# Shaping a minibinder for a Pseudomonadaceae ATPase

A lone phenylalanine stands among the aliphatic and polar side chains of a mostly helical site on a Pseudomonadaceae ATPase, the target of this 71-residue minibinder. All structures and effects here come from computation: they are plausible, but untested by experiment.

Target sequence: MKIERFEDLIDWTRDTHNLLARCMARCSDKHEETRAKWLLVYIADHERALAETIDKIEKHADPKALHTWIYDYLARNPVLRNQACKSYDTMTVEEISLDIFLTHNQVIDLYRSLARRAEIDGARELAEDLLRLEEHETMRLAQQVNRIHEM

Starting binder: DDDDEDDLRRQLLRVYSEAVAAVRELRAQGKDPSRDEVVAIVKRYGASLKSDNYYYLVQFLVANVALSLAQ

The two are predicted to dock like this:
Amino acid sequence: MKIERFEDLIDWTRDTHNLLARCMARCSDKHEETRAKWLLVYIADHERALAETIDKIEKHADPKALHTWIYDYLARNPVLRNQACKSYDTMTVEEISLDIFLTHNQVIDLYRSLARRAEIDGARELAEDLLRLEEHETMRLAQQVNRIHEM
Amino acid sequence: DDDDEDDLRRQLLRVYSEAVAAVRELRAQGKDPSRDEVVAIVKRYGASLKSDNYYYLVQFLVANVALSLAQ
């Protein structure tokens, strides 16, 4: 496990969203169903923008928060999964929608747990900010999935 | 862990399937459930789902039921 400090977790989160963005954009080029292509393009842009926001938050974060040791927390909640590009080009709109929910669900659970356990005020506040960002963006995705169904 | 995600995925697919079937049955009776009624149906079949993200889960399920029923 290569995540030891809070900054490592934030880096992992940003990289996860960037991988989703690249993967979904590539799969949208290959997908044959018009609605699925539109959904993949939207999610790819959404994930890319989210990764950029997370990167900006990290760059302006309190170094004390970023350097907070979180190894013991991660040992109890193994967060890291192999981040592999799924074959979204073979999935239906419904399968893509549920997959992105499950991915965001895991990130939200991770930051909620960290915010709950953080003892340093700066680290807790940063974790709460990232949690609120992920929650807000997950709701935006749900709303856009609903609009795609109406197209 | 991976097993927990697979269990949630299976539960979501079950609730989705049951909710679609319930809405289709209402339509066969000449009824046309509103969005609020679809939400209630999803919540009923999803009552056993355990997730701290229940609100988002319901929103995604309702969206997928709506997709399945689109004309």

Each round makes swaps in the binder and compares the result with the baseline, the best design so far. The start has no reliably predicted placement on the target.

## Helices 1 and 3 and a neighbouring loop

Problem: What happens in helix 3 on swapping alanine 63 to leucine and leucine 67 to histidine?

Solution: The pair is predicted to be damaging and is dropped. Neither design docks reliably, so the comparison is uncertain.

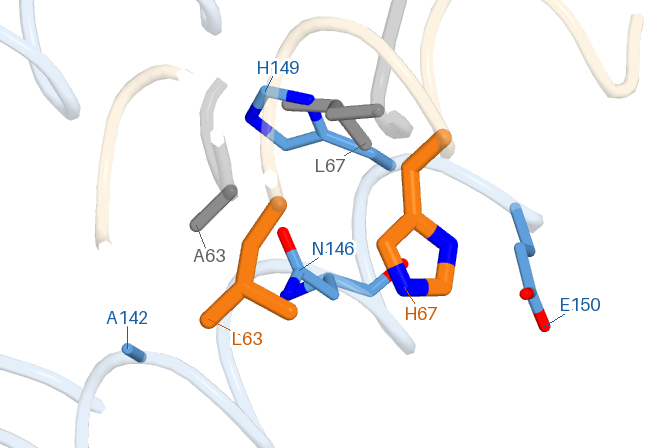
Alanine 63 to leucine and leucine 67 to histidine near target Asn146 and His149, with the old binder overlaid on the new pose (old side chains gray, new orange, target blue). The close-ups each come from a single predicted structure, whose polar contacts are dashed; the discussion ignores those that don't recur across predictions.

Problem: What about leucine 12 to asparagine in helix 1, with leucine 67 to phenylalanine?

Solution: This is a poorer predicted binder, with the same doubt. Helix 1 loses a hydrophobic side chain, but no trustworthy contacts explain the result.

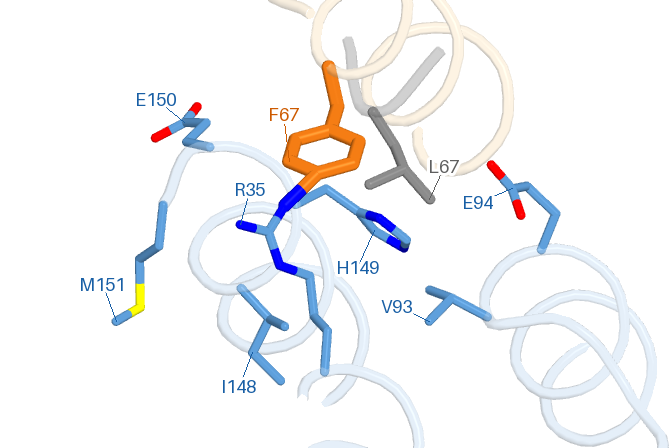
Leucine 67 to phenylalanine near target Val93, Ile148 and His149.

Problem: How does leucine 8 to phenylalanine in helix 1 fare with phenylalanine 60 to leucine in helix 3?

Solution: Moving the aromatic ring is predicted to be damaging, though the placement is still too uncertain to say why.

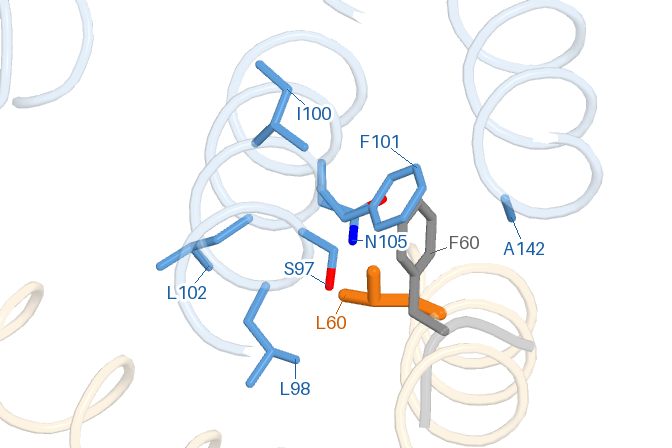
Phenylalanine 60 to leucine near target Ser97, Leu98 and Phe101.

Problem: What follows from glutamate 5 to glutamine in helix 1 and aspartate 52 to arginine in the loop before helix 3?

Solution: The less acidic variant is a poorer predicted binder, again without a dependable pose. The start remains the baseline.

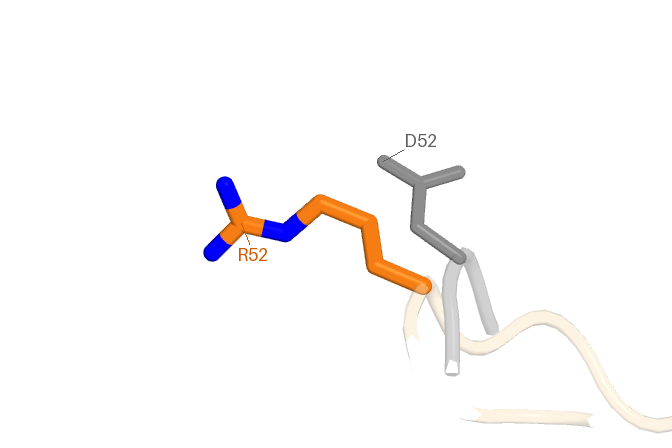
Aspartate 52 to arginine, with the old binder overlaid on the new pose and no target residue close enough to draw.

## Helix 3 and the residues around it

Problem: What does tyrosine 56 to leucine do in helix 3?

Solution: It is predicted to be highly advantageous and becomes the baseline. The binder now docks convincingly, with Leu56 against target Thr138 and Met139. A compact, nonpolar side chain probably fits where tyrosine's ring and hydroxyl do not.

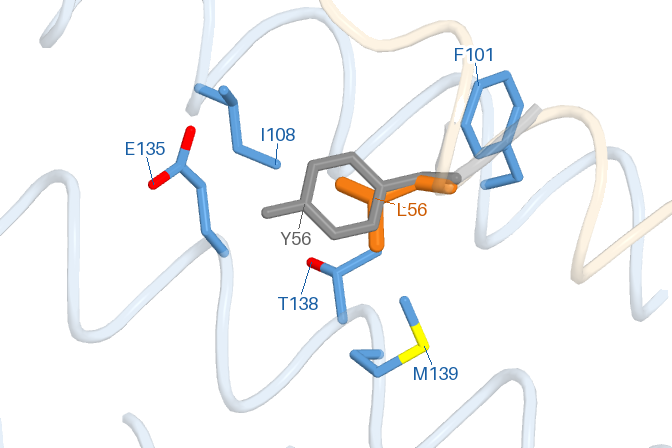
Tyrosine 56 to leucine near target Phe101, Thr138 and Met139.

Problem: How does helix 3 respond to tyrosine 55 to alanine and phenylalanine 60 to methionine?

Solution: The result is a far poorer predicted binder, with no settled pose. In the baseline, Tyr55 touches target Met139, while Phe60 nestles among target Ser97, Phe101, Thr138, Leu141 and Ala142. Losing either ring could be responsible.

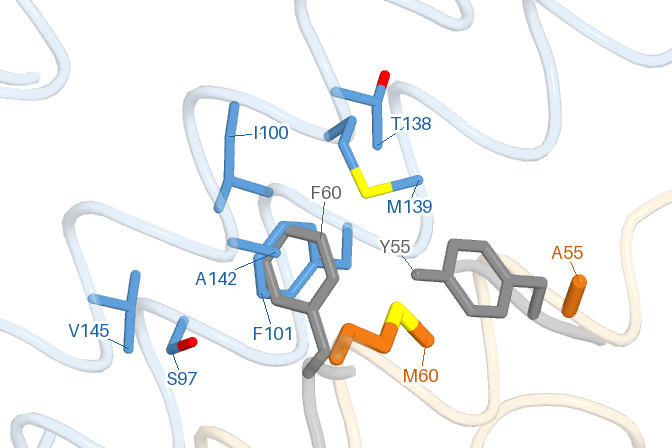
Phenylalanine 60 to methionine and tyrosine 55 to alanine near target Phe101, Met139 and Ala142.

Problem: What comes of asparagine 53 to tyrosine in the loop and alanine 70 to lysine in helix 3?

Solution: Together they are predicted to be severely damaging, and docking becomes unreliable. Baseline Asn53 hydrogen-bonds to target Asn105, Asp109 and Arg112 and rests on Ile108, whereas Ala70 only grazes target Arg35 and His149. The loop seems to have more to lose.

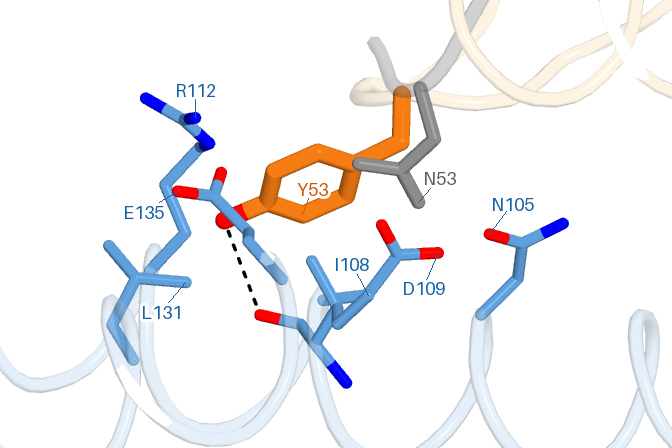
Asparagine 53 to tyrosine near target Asn105, Asp109 and Arg112.

Problem: And leucine 8 to methionine, with serine 51 to arginine in the loop?

Solution: This is a much poorer predicted binder whose placement is uncertain. Baseline Leu8 lies against target Leu102, and Ser51 brushes target Asn105. Arginine might crowd the loop, but the swaps cannot be separated.

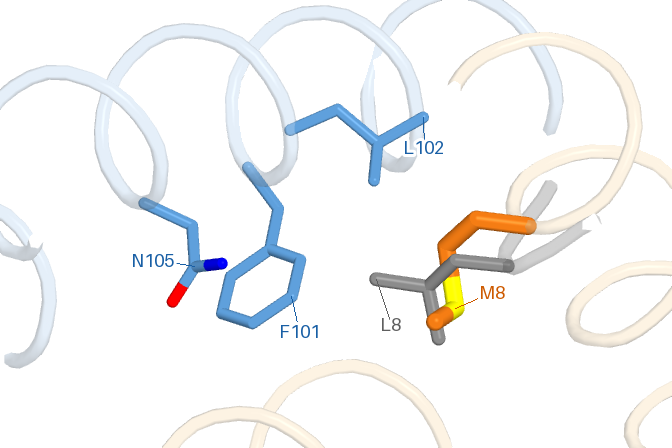
Leucine 8 to methionine near target Phe101 and Leu102.

Problem: What does asparagine 53 to arginine do alone?

Solution: It is predicted to be very damaging, enough to unsettle the pose. Asparagine's short amide both donates and accepts hydrogen bonds, suiting target Asp109 and Arg112 at once. Arginine and tyrosine are probably too large to reproduce that arrangement.

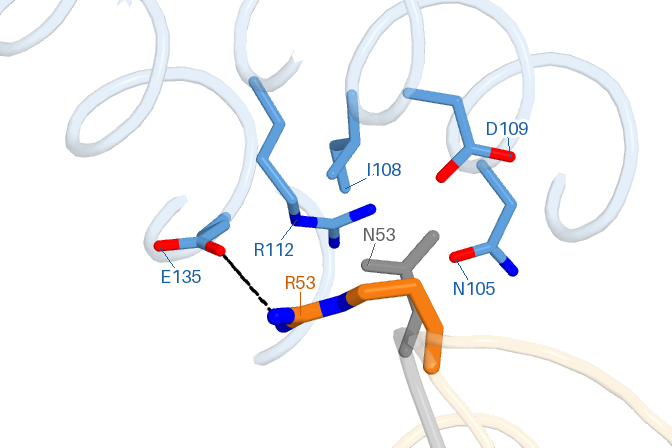
Asparagine 53 to arginine near target Asn105, Asp109 and Arg112.

Problem: What about aspartate 1 to serine at the N-terminus, with phenylalanine 60 to leucine?

Solution: The variant is a far poorer predicted binder. Position 1 barely reaches the target either way. Leu60 keeps target Phe101 and gains Leu98 but loses Thr138 and Leu141, suggesting that it underfills the ring's space. Binder Leu12 also loses target Phe101.

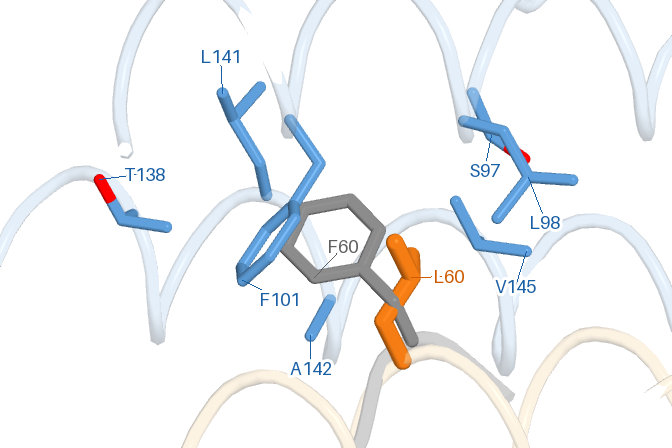
Phenylalanine 60 to leucine near target Phe101, Thr138 and Leu141.

Problem: How do leucine 57 to alanine and asparagine 64 to histidine affect helix 3?

Solution: They are predicted to be highly damaging, leaving no reliable pose. Baseline Leu57 leans on target Phe101, while Asn64 touches target Glu94 and hydrogen-bonds to Ser97. Alanine may be too short, histidine too bulky, or both.

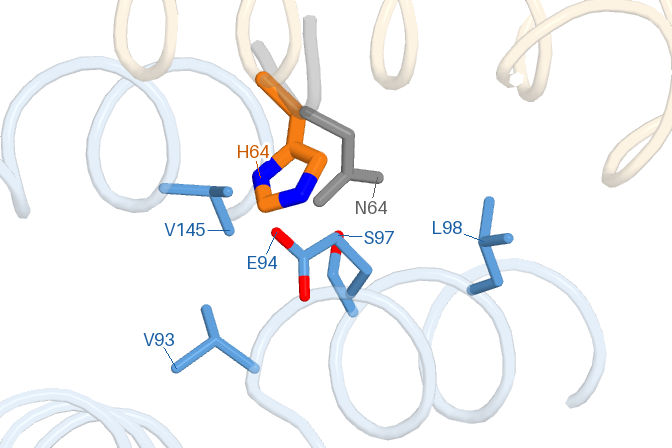
Asparagine 64 to histidine near target Glu94 and Ser97, with the variant overlaid on the earlier pose.

Problem: What happens with glutamate 5 to glutamine and phenylalanine 60 to tyrosine?

Solution: A much poorer predicted binder results, without dependable docking. Glutamine gives up the charge behind Glu5's salt bridge to target Arg81, and tyrosine adds a hydroxyl in largely nonpolar surroundings. The baseline still carries only Leu56 as a swap.

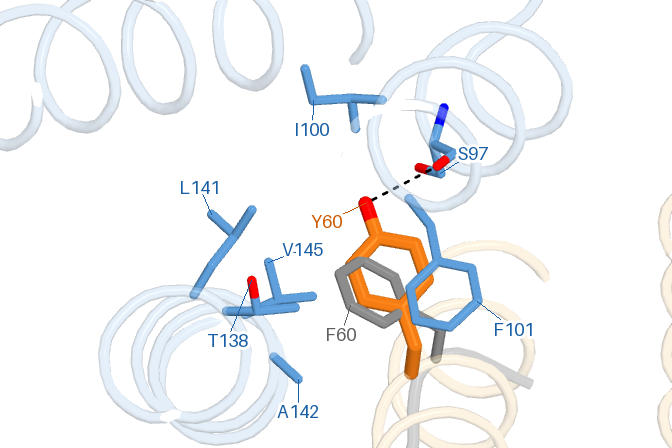
Phenylalanine 60 to tyrosine near target Phe101, Thr138 and Leu141.

## The rim of the interface

Problem: How does glutamate 5 to glutamine fare with leucine 67 to valine?

Solution: The pair is predicted to be advantageous and joins the baseline. Gln5 trades the salt bridge for packing on target Leu102 and Gln106. Val67 keeps target Ile148 but loses Val93 and His149. Elsewhere, binder Tyr55 hydrogen-bonds to target Glu135, and binder Leu56 reaches target Phe101. Neither swap earns sole credit, but Gln5's presence here points to Tyr60 as the previous round's likely liability.

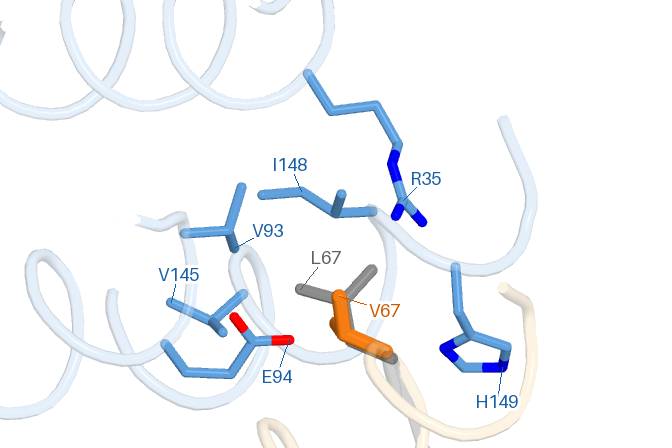
Leucine 67 to valine near target Val93, Ile148 and His149.

Problem: What follows from aspartate 52 to glutamine, with serine 68 to lysine in helix 3?

Solution: This is a far poorer predicted binder. Gln52 removes a like-charge approach to target Asp109, touches Arg112 and hydrogen-bonds to Arg116; position 68 still only skims target Glu94. Losses in helix 1 may outweigh this: Gln5 and Leu12 leave target Leu102, and Tyr16 loses its hydrogen bond to target Glu94.

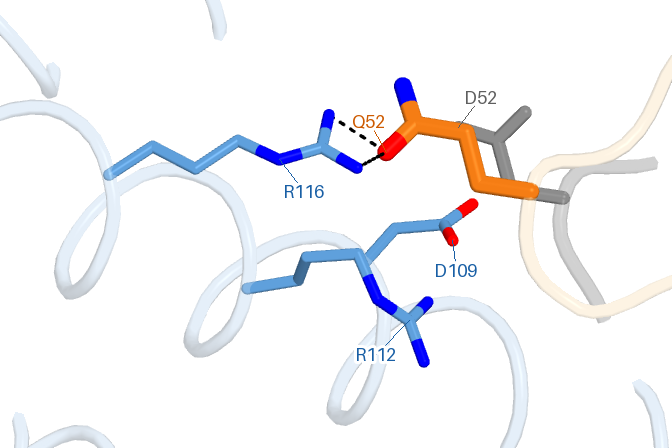
Aspartate 52 to glutamine near target Asp109, Arg112 and Arg116.

Problem: What about leucine 8 to methionine with aspartate 52 to histidine?

Solution: The combination is predicted to be severely damaging. Met8 still meets target Leu102, and His52 scarcely reaches target Arg112 and Arg116. Binder Gln5 loses target Leu102, and binder Tyr55 its bond to target Glu135. The nearby arginines may favor aspartate, though no round changes position 52 alone.

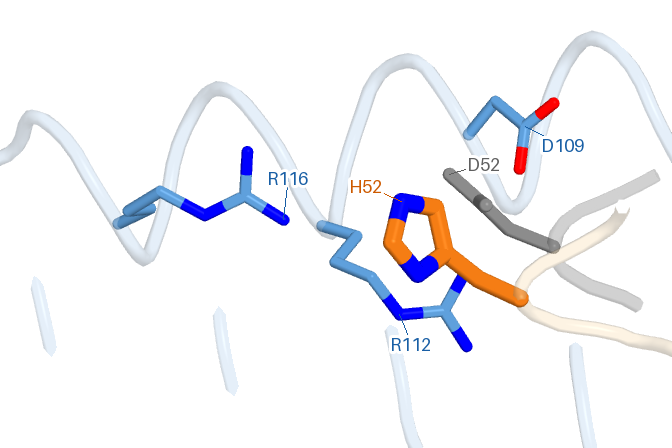
Aspartate 52 to histidine near target Asp109, Arg112 and Arg116.

Problem: How does leucine 57 to methionine fare with glutamine 71 to asparagine at the C-terminus?

Solution: This better predicted binder becomes the baseline. Met57 preserves the packing on target Phe101, and Asn71 turns a glancing contact with target Arg35 into a hydrogen bond. Binder Asp52 gains a salt bridge to target Arg116, although binder Ser51 loses its bond to target Asn105. Either swap may contribute.

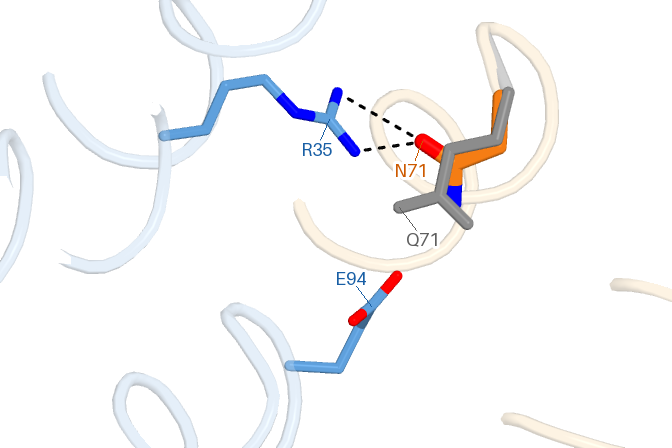
Glutamine 71 to asparagine near target Arg35 and Glu94.

Problem: What comes of tyrosine 16 to leucine in helix 1 and alanine 70 to serine?

Solution: The swaps are predicted to be advantageous together and are kept. Leu16 rests on target Glu94 without tyrosine's hydrogen bond, while binder Ser68 now bonds there. Ser70 stays against target His149, and its hydroxyl may help by bonding to target Arg35. In the loop, Ser51 regains its bond and Asp52 loses its salt bridge.

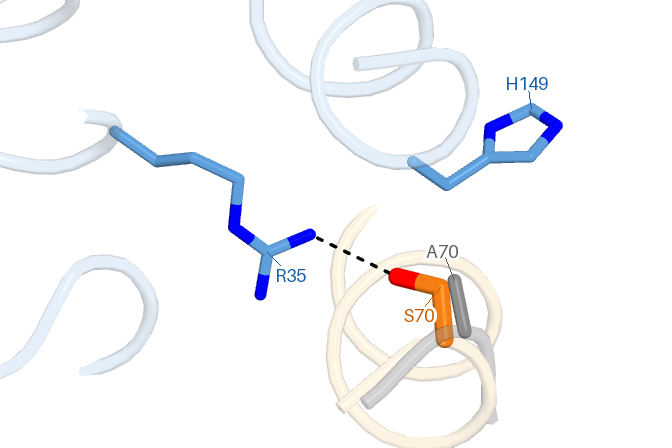
Alanine 70 to serine near target Arg35 and His149.

Problem: What does alanine 66 to lysine do in helix 3?

Solution: It is predicted to be tolerated, with no clear gain, so the baseline stays. Both side chains touch target His149, suggesting room for a longer residue but little use for its charge.

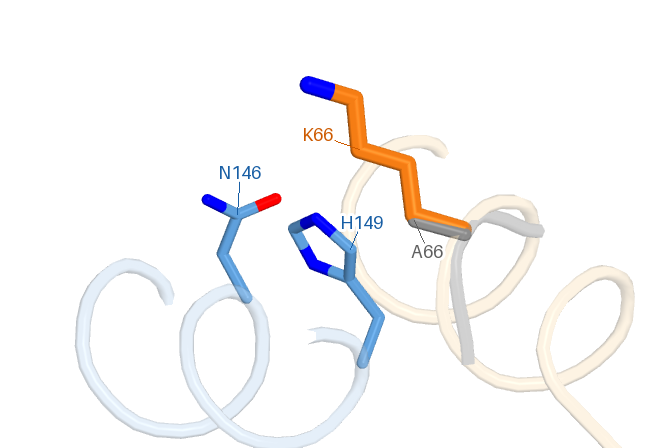
Alanine 66 to lysine near target Asn146 and His149.

## What the target wants

The best design carries Gln5, Leu16, Leu56, Met57, Val67, Ser70 and Asn71. It is a far better predicted binder than the start, with a confidently modelled interface.

Final binder: DDDDQDDLRRQLLRVLSEAVAAVRELRAQGKDPSRDEVVAIVKRYGASLKSDNYYLMVQFLVANVAVSLSN

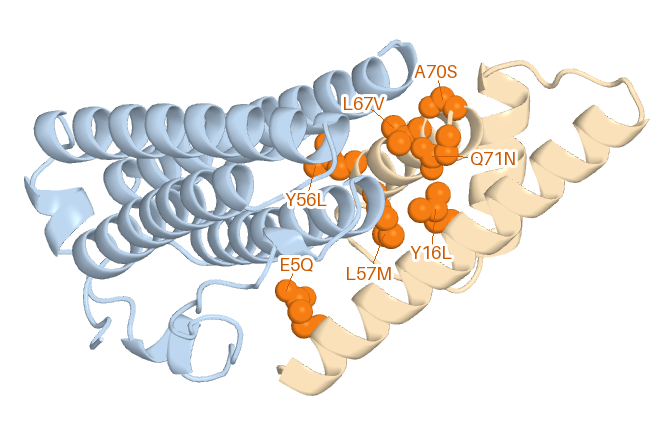
The final complex, with the target pale blue, the binder pale orange and side chains that differ from the start as orange spheres.

The predictions favor a nonpolar centre: leucine at binder position 56 against target Thr138 and Met139, with Phe60 and methionine or leucine at 57 against target Phe101. Helix 1 adds leucines 8, 12 and 13 along target Leu98 and Leu102.

Around this, they favor compact polar side chains: binder Asn53 at target Asn105, Asp109 and Arg112; binder Asn64 and Ser68 at target Ser97 and Glu94; and binder Ser70 and Asn71 at target Arg35.

They argue most directly against tyrosine at 56 and arginine at 53. Replacing binder Leu8, Asp52 or Phe60 also looks risky, though that evidence comes only from paired swaps.